The target was a winged helix-turn-helix transcriptional regulator from an unclassified Sphingobium.

Target sequence: MRQVLFGVLSVVSANPGINQANVGRVLGIARPNMVALVTELTGHGWVERHADNVDRRAFALNLTAAGEQALTRALDLIKEHEEHMLRGLNASDRRTLIKLLARIETRADGT

Starting nanobody sequence: EVQLVESGGGLVQAGGSLRLSCAASGRTSRTSRMGWFRQAPGKERTFVARILLSTGNIYYADSVKGRFTISRDNAKNTVYLQMNSLKPEDTAIYYCAAFAQIGVALLERYWGQGTQVTVSS

Backbone model:
């Protein structure tokens, strides 16, 4: 899956019923390129379009069953990559790393 | 962090019914949708149903339409899967999934531990 397609699936999943134009605004993608991406996603059977109840010219986007599976598969691959990169750290070490990063705050007084 | 706990799995004869529950806890305020996936022996995990928590919109895989019903109890942060007219091919581990919005284009996915459903002929 190309990264831009994953990006569109992620935005649609996080914002169910989002219209195509707003996906483009969120991702910084011009309207003609959004049309092509949505056409590609519908061609894969991952996204379906519905007429927007408020604006007939807009399409509301949702994931299909195949889209839900494709997104889940991509997220599993990302998790596998993260586990590989972090394989020397157990769960406790990873929580400690997150805590240490959080302590690096721009608003801390004194060093 | 969202924790998901499934229950309600078991052994049932073909044509029977089961009701699965998935209780969500932790930081659930960002959860945009919840749903069910299943994994049959030797196969990948596949989509079953989902519900959008904001609108209540529901979507089913074709293989379960008319037989399965997903629902939500808003007061308890719990989703249900009512499974009717069960067939041997519905035998699988059923996993609850939650998708939390953590940014404008960012989401996290959480799985439960799974609950076994076995349908005997």

None of these binders was made or assayed, so every structure and binding effect here is a prediction.

The first candidate carried R33K/F99Y, with residues numbered sequentially along each chain. The binder's Arg33, in CDR1, lay against the target's Ser13, hydrogen-bonded to it and formed a salt bridge with Glu68. Phe99, in CDR3, only grazed the target's Thr72 and Leu75. The calculation favored the pair, and it became the running best. Lys33 kept both polar contacts, though not the packing, and Tyr99 gained a hydrogen bond to target Thr72. The added hydroxyl offered a plausible explanation, but neither edit was tried alone.

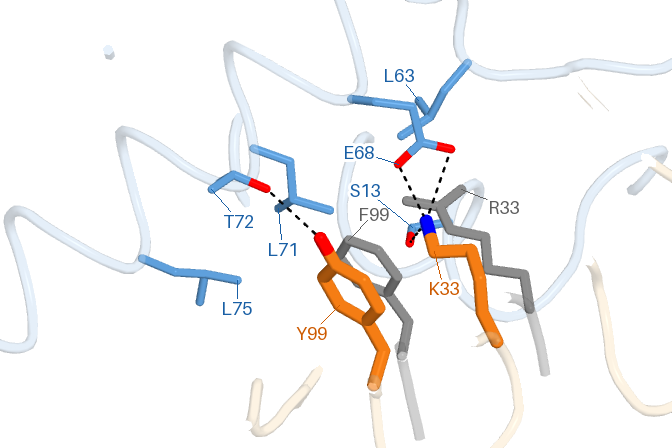
R33K/F99Y is shown near target Ser13, Glu68 and Thr72, with old side chains gray, new ones orange and target residues blue. Dashes in these pictures mark polar contacts in a single prediction; the text follows the consensus of the predictions, so the two can differ.

Next, Y59F removed the hydroxyl from a CDR2 tyrosine that rested on the target's Thr64 and Ala65. The edit was predicted to be tolerated, with no real gain, and was not kept. Phenylalanine covered the same two residues, which suggested that the hydroxyl contributed little.

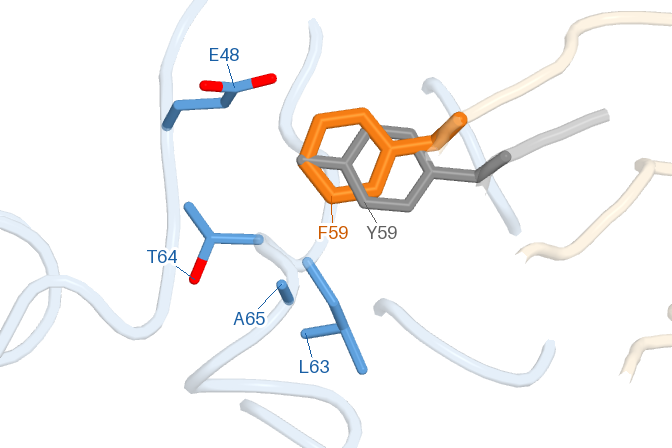
Y59F is shown beside target Thr64 and Ala65.

Y99G stripped away the CDR3 side chain that hydrogen-bonded to target Thr72. By the model, this candidate was far less likely to bind than the running best. It could not be placed reliably on the target, so there were no new contacts to read. Glycine may have left a cavity where the ring had been, or made the loop too flexible.

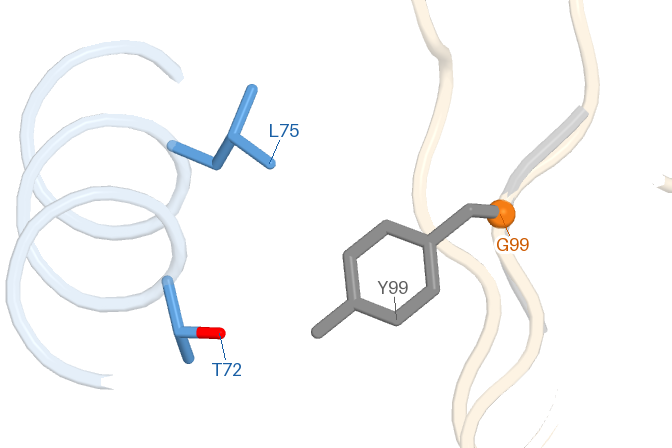
Y99G is laid onto the earlier design's pose, near target Thr72 and Leu75.

Y99S/A105T exchanged the same tyrosine for a short polar residue and enlarged Ala105, a CDR3 residue in faint contact with the target's Gly7, Ser10, Val11 and Leu27. The calculation strongly disfavored the combination, and no trustworthy complex emerged. Serine has a hydroxyl but lacks tyrosine's reach and bulk. That loss could have been enough, judging by glycine, although a cost from the binder's Thr105 could not be excluded.

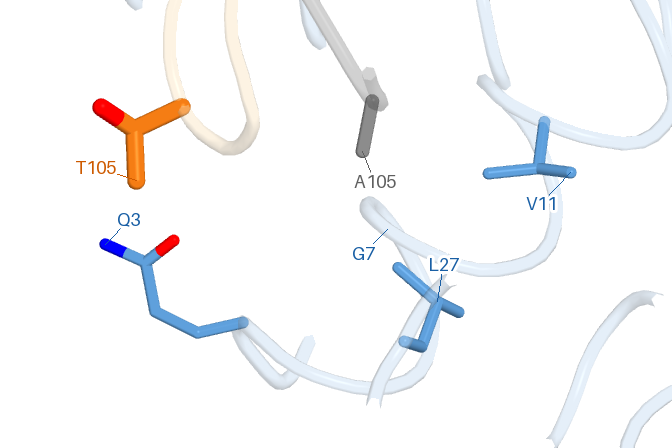
A105T is overlaid on the earlier design's pose, near target Gly7, Val11 and Leu27.

Y99V/L107Y again replaced the partner of target Thr72, and also put a ring in place of Leu107, which leaned from CDR3 onto target Ser10. These edits were expected to reduce affinity sharply. The binding geometry was too uncertain to interpret. Valine may have been too short, or the new tyrosine too large for its space, and the candidate could not separate those possibilities.

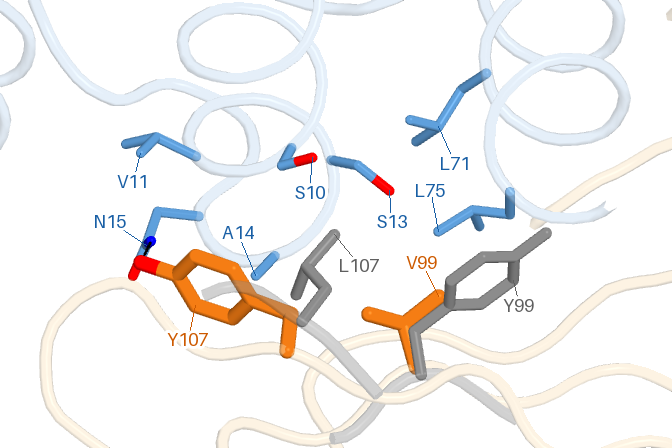
Y99V/L107Y is shown with target Ser10, Ser13, Leu71 and Leu75.

With R33K/F99Y still the running best, Y59L swapped the CDR2 ring lying on target Thr64 and Ala65 for a branched aliphatic side chain. This was predicted to be advantageous, and the edit was carried forward. Leu59 packed against the target's Glu68 instead. Since phenylalanine had made no difference, the benefit probably came from leucine's shape, which may have suited the nonpolar stem of the glutamate.

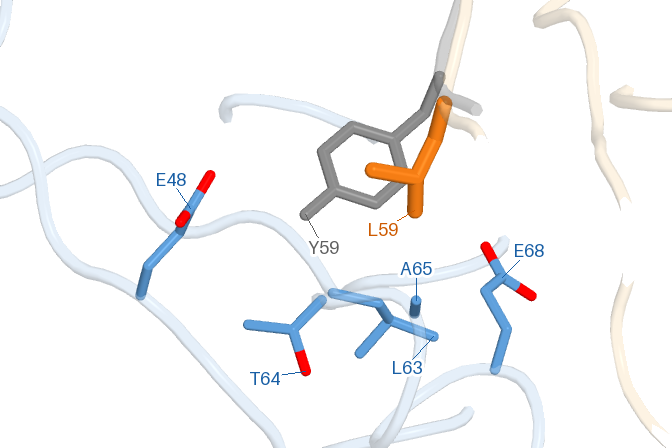
Y59L is shown near target Thr64, Ala65 and Glu68.

R109M removed a positive charge from CDR3. Arg109 had a salt bridge to the target's Asp76, a hydrogen bond to Thr72 and packing against Leu75. The candidate was about as likely to bind, by the model, and the running best stood. Met109 lay across all three target residues and made a backbone hydrogen bond to Lys79. The binder's Leu107 also reached target Leu75, while framework Trp111 gained packing and a hydrogen bond with target Asp76. These additions apparently made up for the lost charge pair.

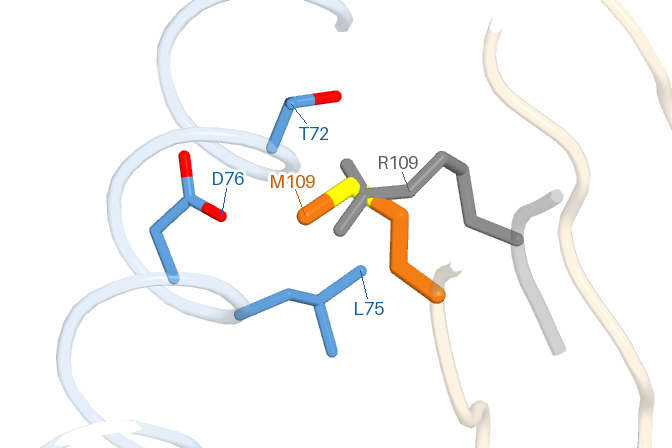
R109M is shown against target Thr72, Leu75 and Asp76.

R50V took away another arginine, the one in CDR2 that formed a salt bridge with target Glu68. The calculation neither favored nor disfavored it, so it was set aside. Valine made only glancing contact with the glutamate. The bridge seemed dispensable in this design, perhaps because the binder's Lys33 could pair with the same acid.

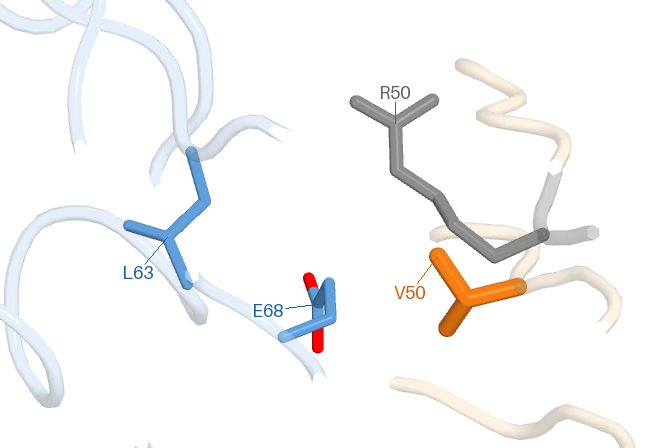
R50V is shown near target Leu63 and Glu68.

Y99L returned to the CDR3 tyrosine, which by then rested on target Leu75 as well as hydrogen-bonding to Thr72. The edit was predicted to be tolerated, without displacing the running best. Leu99 only brushed the target's Ser13, Leu71 and Leu75. The binder's Leu107 picked up target Leu71, while its Arg109 lost both Leu75 and Asp76 on the target. The tyrosine's hydrogen bond was evidently not essential. Taken with the glycine, serine and valine candidates, this suggested that hydrophobic bulk mattered more, possibly to support the loop.

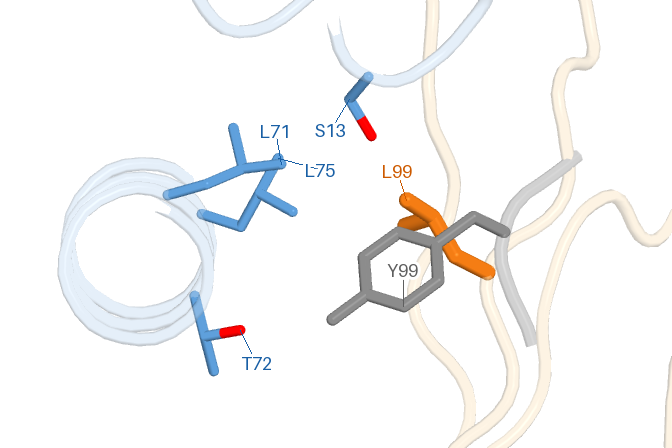
Y99L is shown among target Ser13, Leu71, Thr72 and Leu75.

L107I moved the branch point of the CDR3 leucine that touched target Ser10. Expected affinity was essentially unchanged, and leucine stayed. Isoleucine met the same serine, so this contact appeared to accept either shape at that size.

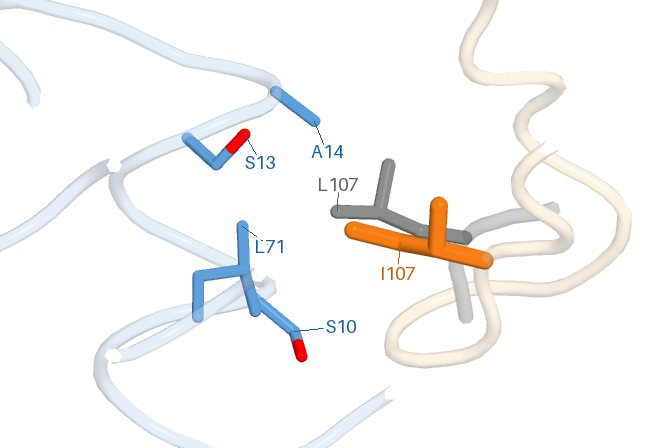
L107I is shown beside target Ser10, Ser13 and Ala14.

K33H put a ring in place of the CDR1 lysine, which had a hydrogen bond to target Ser13 and a salt bridge to Glu68. The edit was expected to enhance affinity and joined the running best. His33 gave up the salt bridge, kept the hydrogen bond and settled against the target's Ser13 and Ala14. Elsewhere, binder Asn57 met target Pro16, and binder Trp111 hydrogen-bonded to target Asp76. A compact ring able both to pack and to hydrogen-bond probably suited this helix end better than a long, flexible cation.

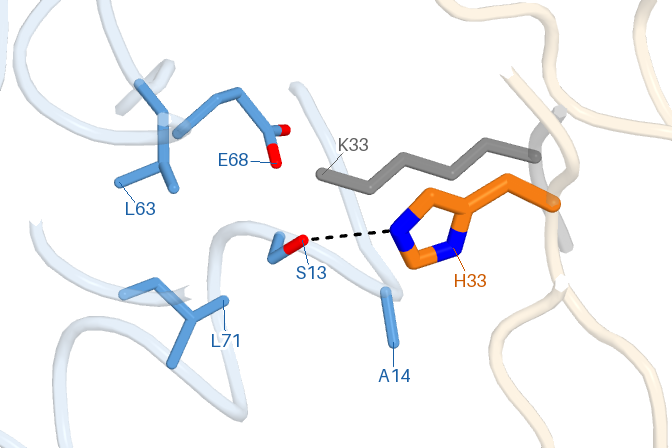
K33H is shown with target Ser13, Ala14 and Glu68.

H33K/L106I exchanged that histidine, seated on target Ser13 and Ala14, for lysine again, and altered a CDR3 leucine with no consistent target contact. By the model, the candidate was less likely to bind. Lys33 kept the hydrogen bond and recovered the bridge to target Glu68, but the ring's packing disappeared, as did the contact between binder Asn57 and target Pro16. Ile106 scarcely reached the target's Glu105. The reversal at position 33 was the likelier cause, given the preceding comparison.

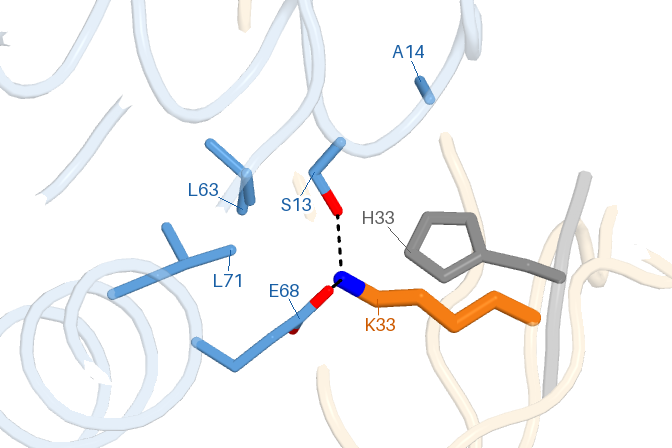
H33K is shown near target Ser13, Ala14 and Glu68.

L106I was then made alone, changing the same unengaged leucine with His33 in place. It was neutral in the calculation and was not adopted. Ile106 found no lasting partner either. Binder Leu59 gained contact with target Thr64, and binder Trp111 lost its hydrogen bond to target Asp76. This supported the inference that losing histidine had caused the previous setback.

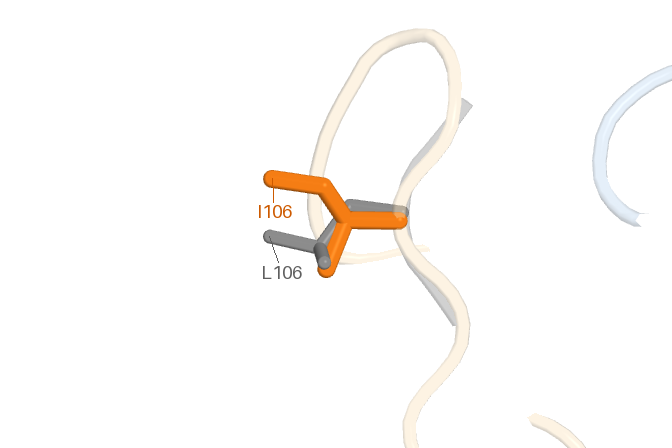
L106I is shown with no target residue close enough to be drawn.

L52Q placed a polar amide where a CDR2 leucine lay against target Pro16. It was predicted to be tolerated but offered no advantage, so leucine remained. Gln52 preserved the proline contact and added a hydrogen bond to the backbone of target Ala14. The new bond may only have repaid the cost of taking the amide out of water.

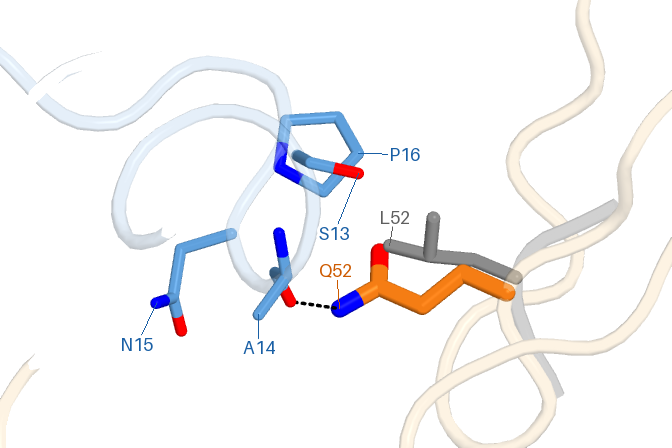
L52Q is shown beside target Ala14 and Pro16.

A105I enlarged the CDR3 alanine that skimmed the target's Gly7, Ser10, Val11 and Leu27. The model found this candidate about as likely to bind as the running best, which was retained. Ile105 packed against target Val11 and Leu27, and binder Gln101 reached target Ala14. There was evidently room for a larger hydrophobic group, but the contacts did not explain why it brought no gain.

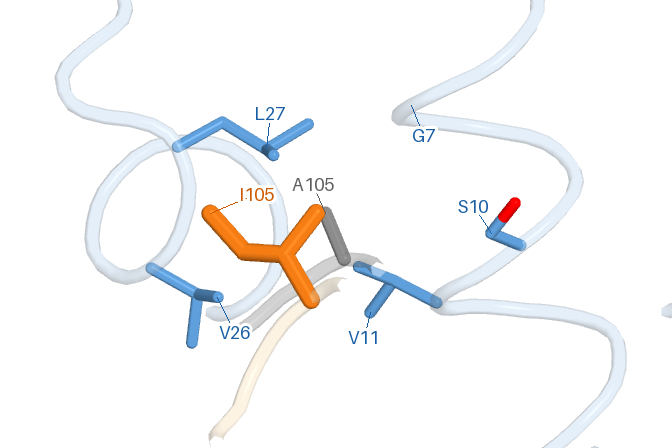
A105I is shown near target Gly7, Val11 and Leu27.

L107G/R109L changed two CDR3 residues: the leucine on target Ser10, and the arginine that touched target Leu75 and paired with Asp76. The combination was predicted to be damaging and was dropped. Gly107 had no stable contact, and Leu109 lay on target Thr72 and Leu75 without the salt bridge. Binder Gln101 met target Ala14, and new backbone hydrogen bonds linked binder Val104 to target Asn15 and binder Leu106 to target Ser10, hinting at a shifted loop. Because methionine had been tolerated at 109, the glycine was the stronger suspect, though neither edit was isolated.

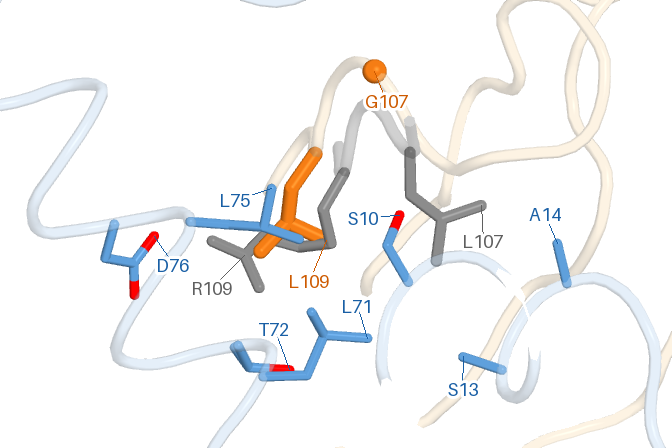
L107G/R109L is shown with target Ser10, Thr72, Leu75 and Asp76.

The best design overall was therefore the K33H candidate, which differed from the start by R33H/Y59L/F99Y. By the model, it was far more likely to bind than the starting nanobody, although its interface was predicted with only moderate confidence.

Final sequence: EVQLVESGGGLVQAGGSLRLSCAASGRTSRTSHMGWFRQAPGKERTFVARILLSTGNILYADSVKGRFTISRDNAKNTVYLQMNSLKPEDTAIYYCAAYAQIGVALLERYWGQGTQVTVSS

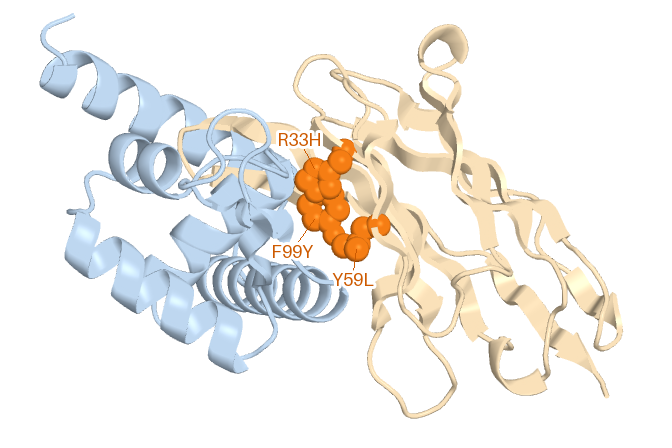
The final complex is shown with the target pale blue, the binder pale orange and the R33H/Y59L/F99Y side chains as orange spheres.

What the predictions favored against this target was, above all, a sizeable hydrophobic side chain at binder position 99, facing target Thr72 and Leu75. Tyrosine and leucine both served. Position 33 did best with histidine, packing and hydrogen-bonding at the target's Ser13 and lying against Ala14. Position 59 preferred leucine to an aromatic ring, although Leu59 was not among the final design's steady contacts, leaving the reason uncertain.

Around these, the modelled interface used binder Leu52 and Asn57 on target Pro16, Val104 on target Val26, and leucine or isoleucine at 107 on target Ser10. Framework Phe37, Glu44, Arg45, Phe47 and Trp111 lined the target helix from Ala65 to Asp76, but were never varied. The salt bridges from binder positions 50 and 109 could each be given up, and extra contacts from 52 or 105 earned nothing. The changes to avoid, by the calculation, were glycine at 99 and a return to lysine at 33, and, less certainly because they came in paired edits, serine or valine at 99 and glycine or tyrosine at 107.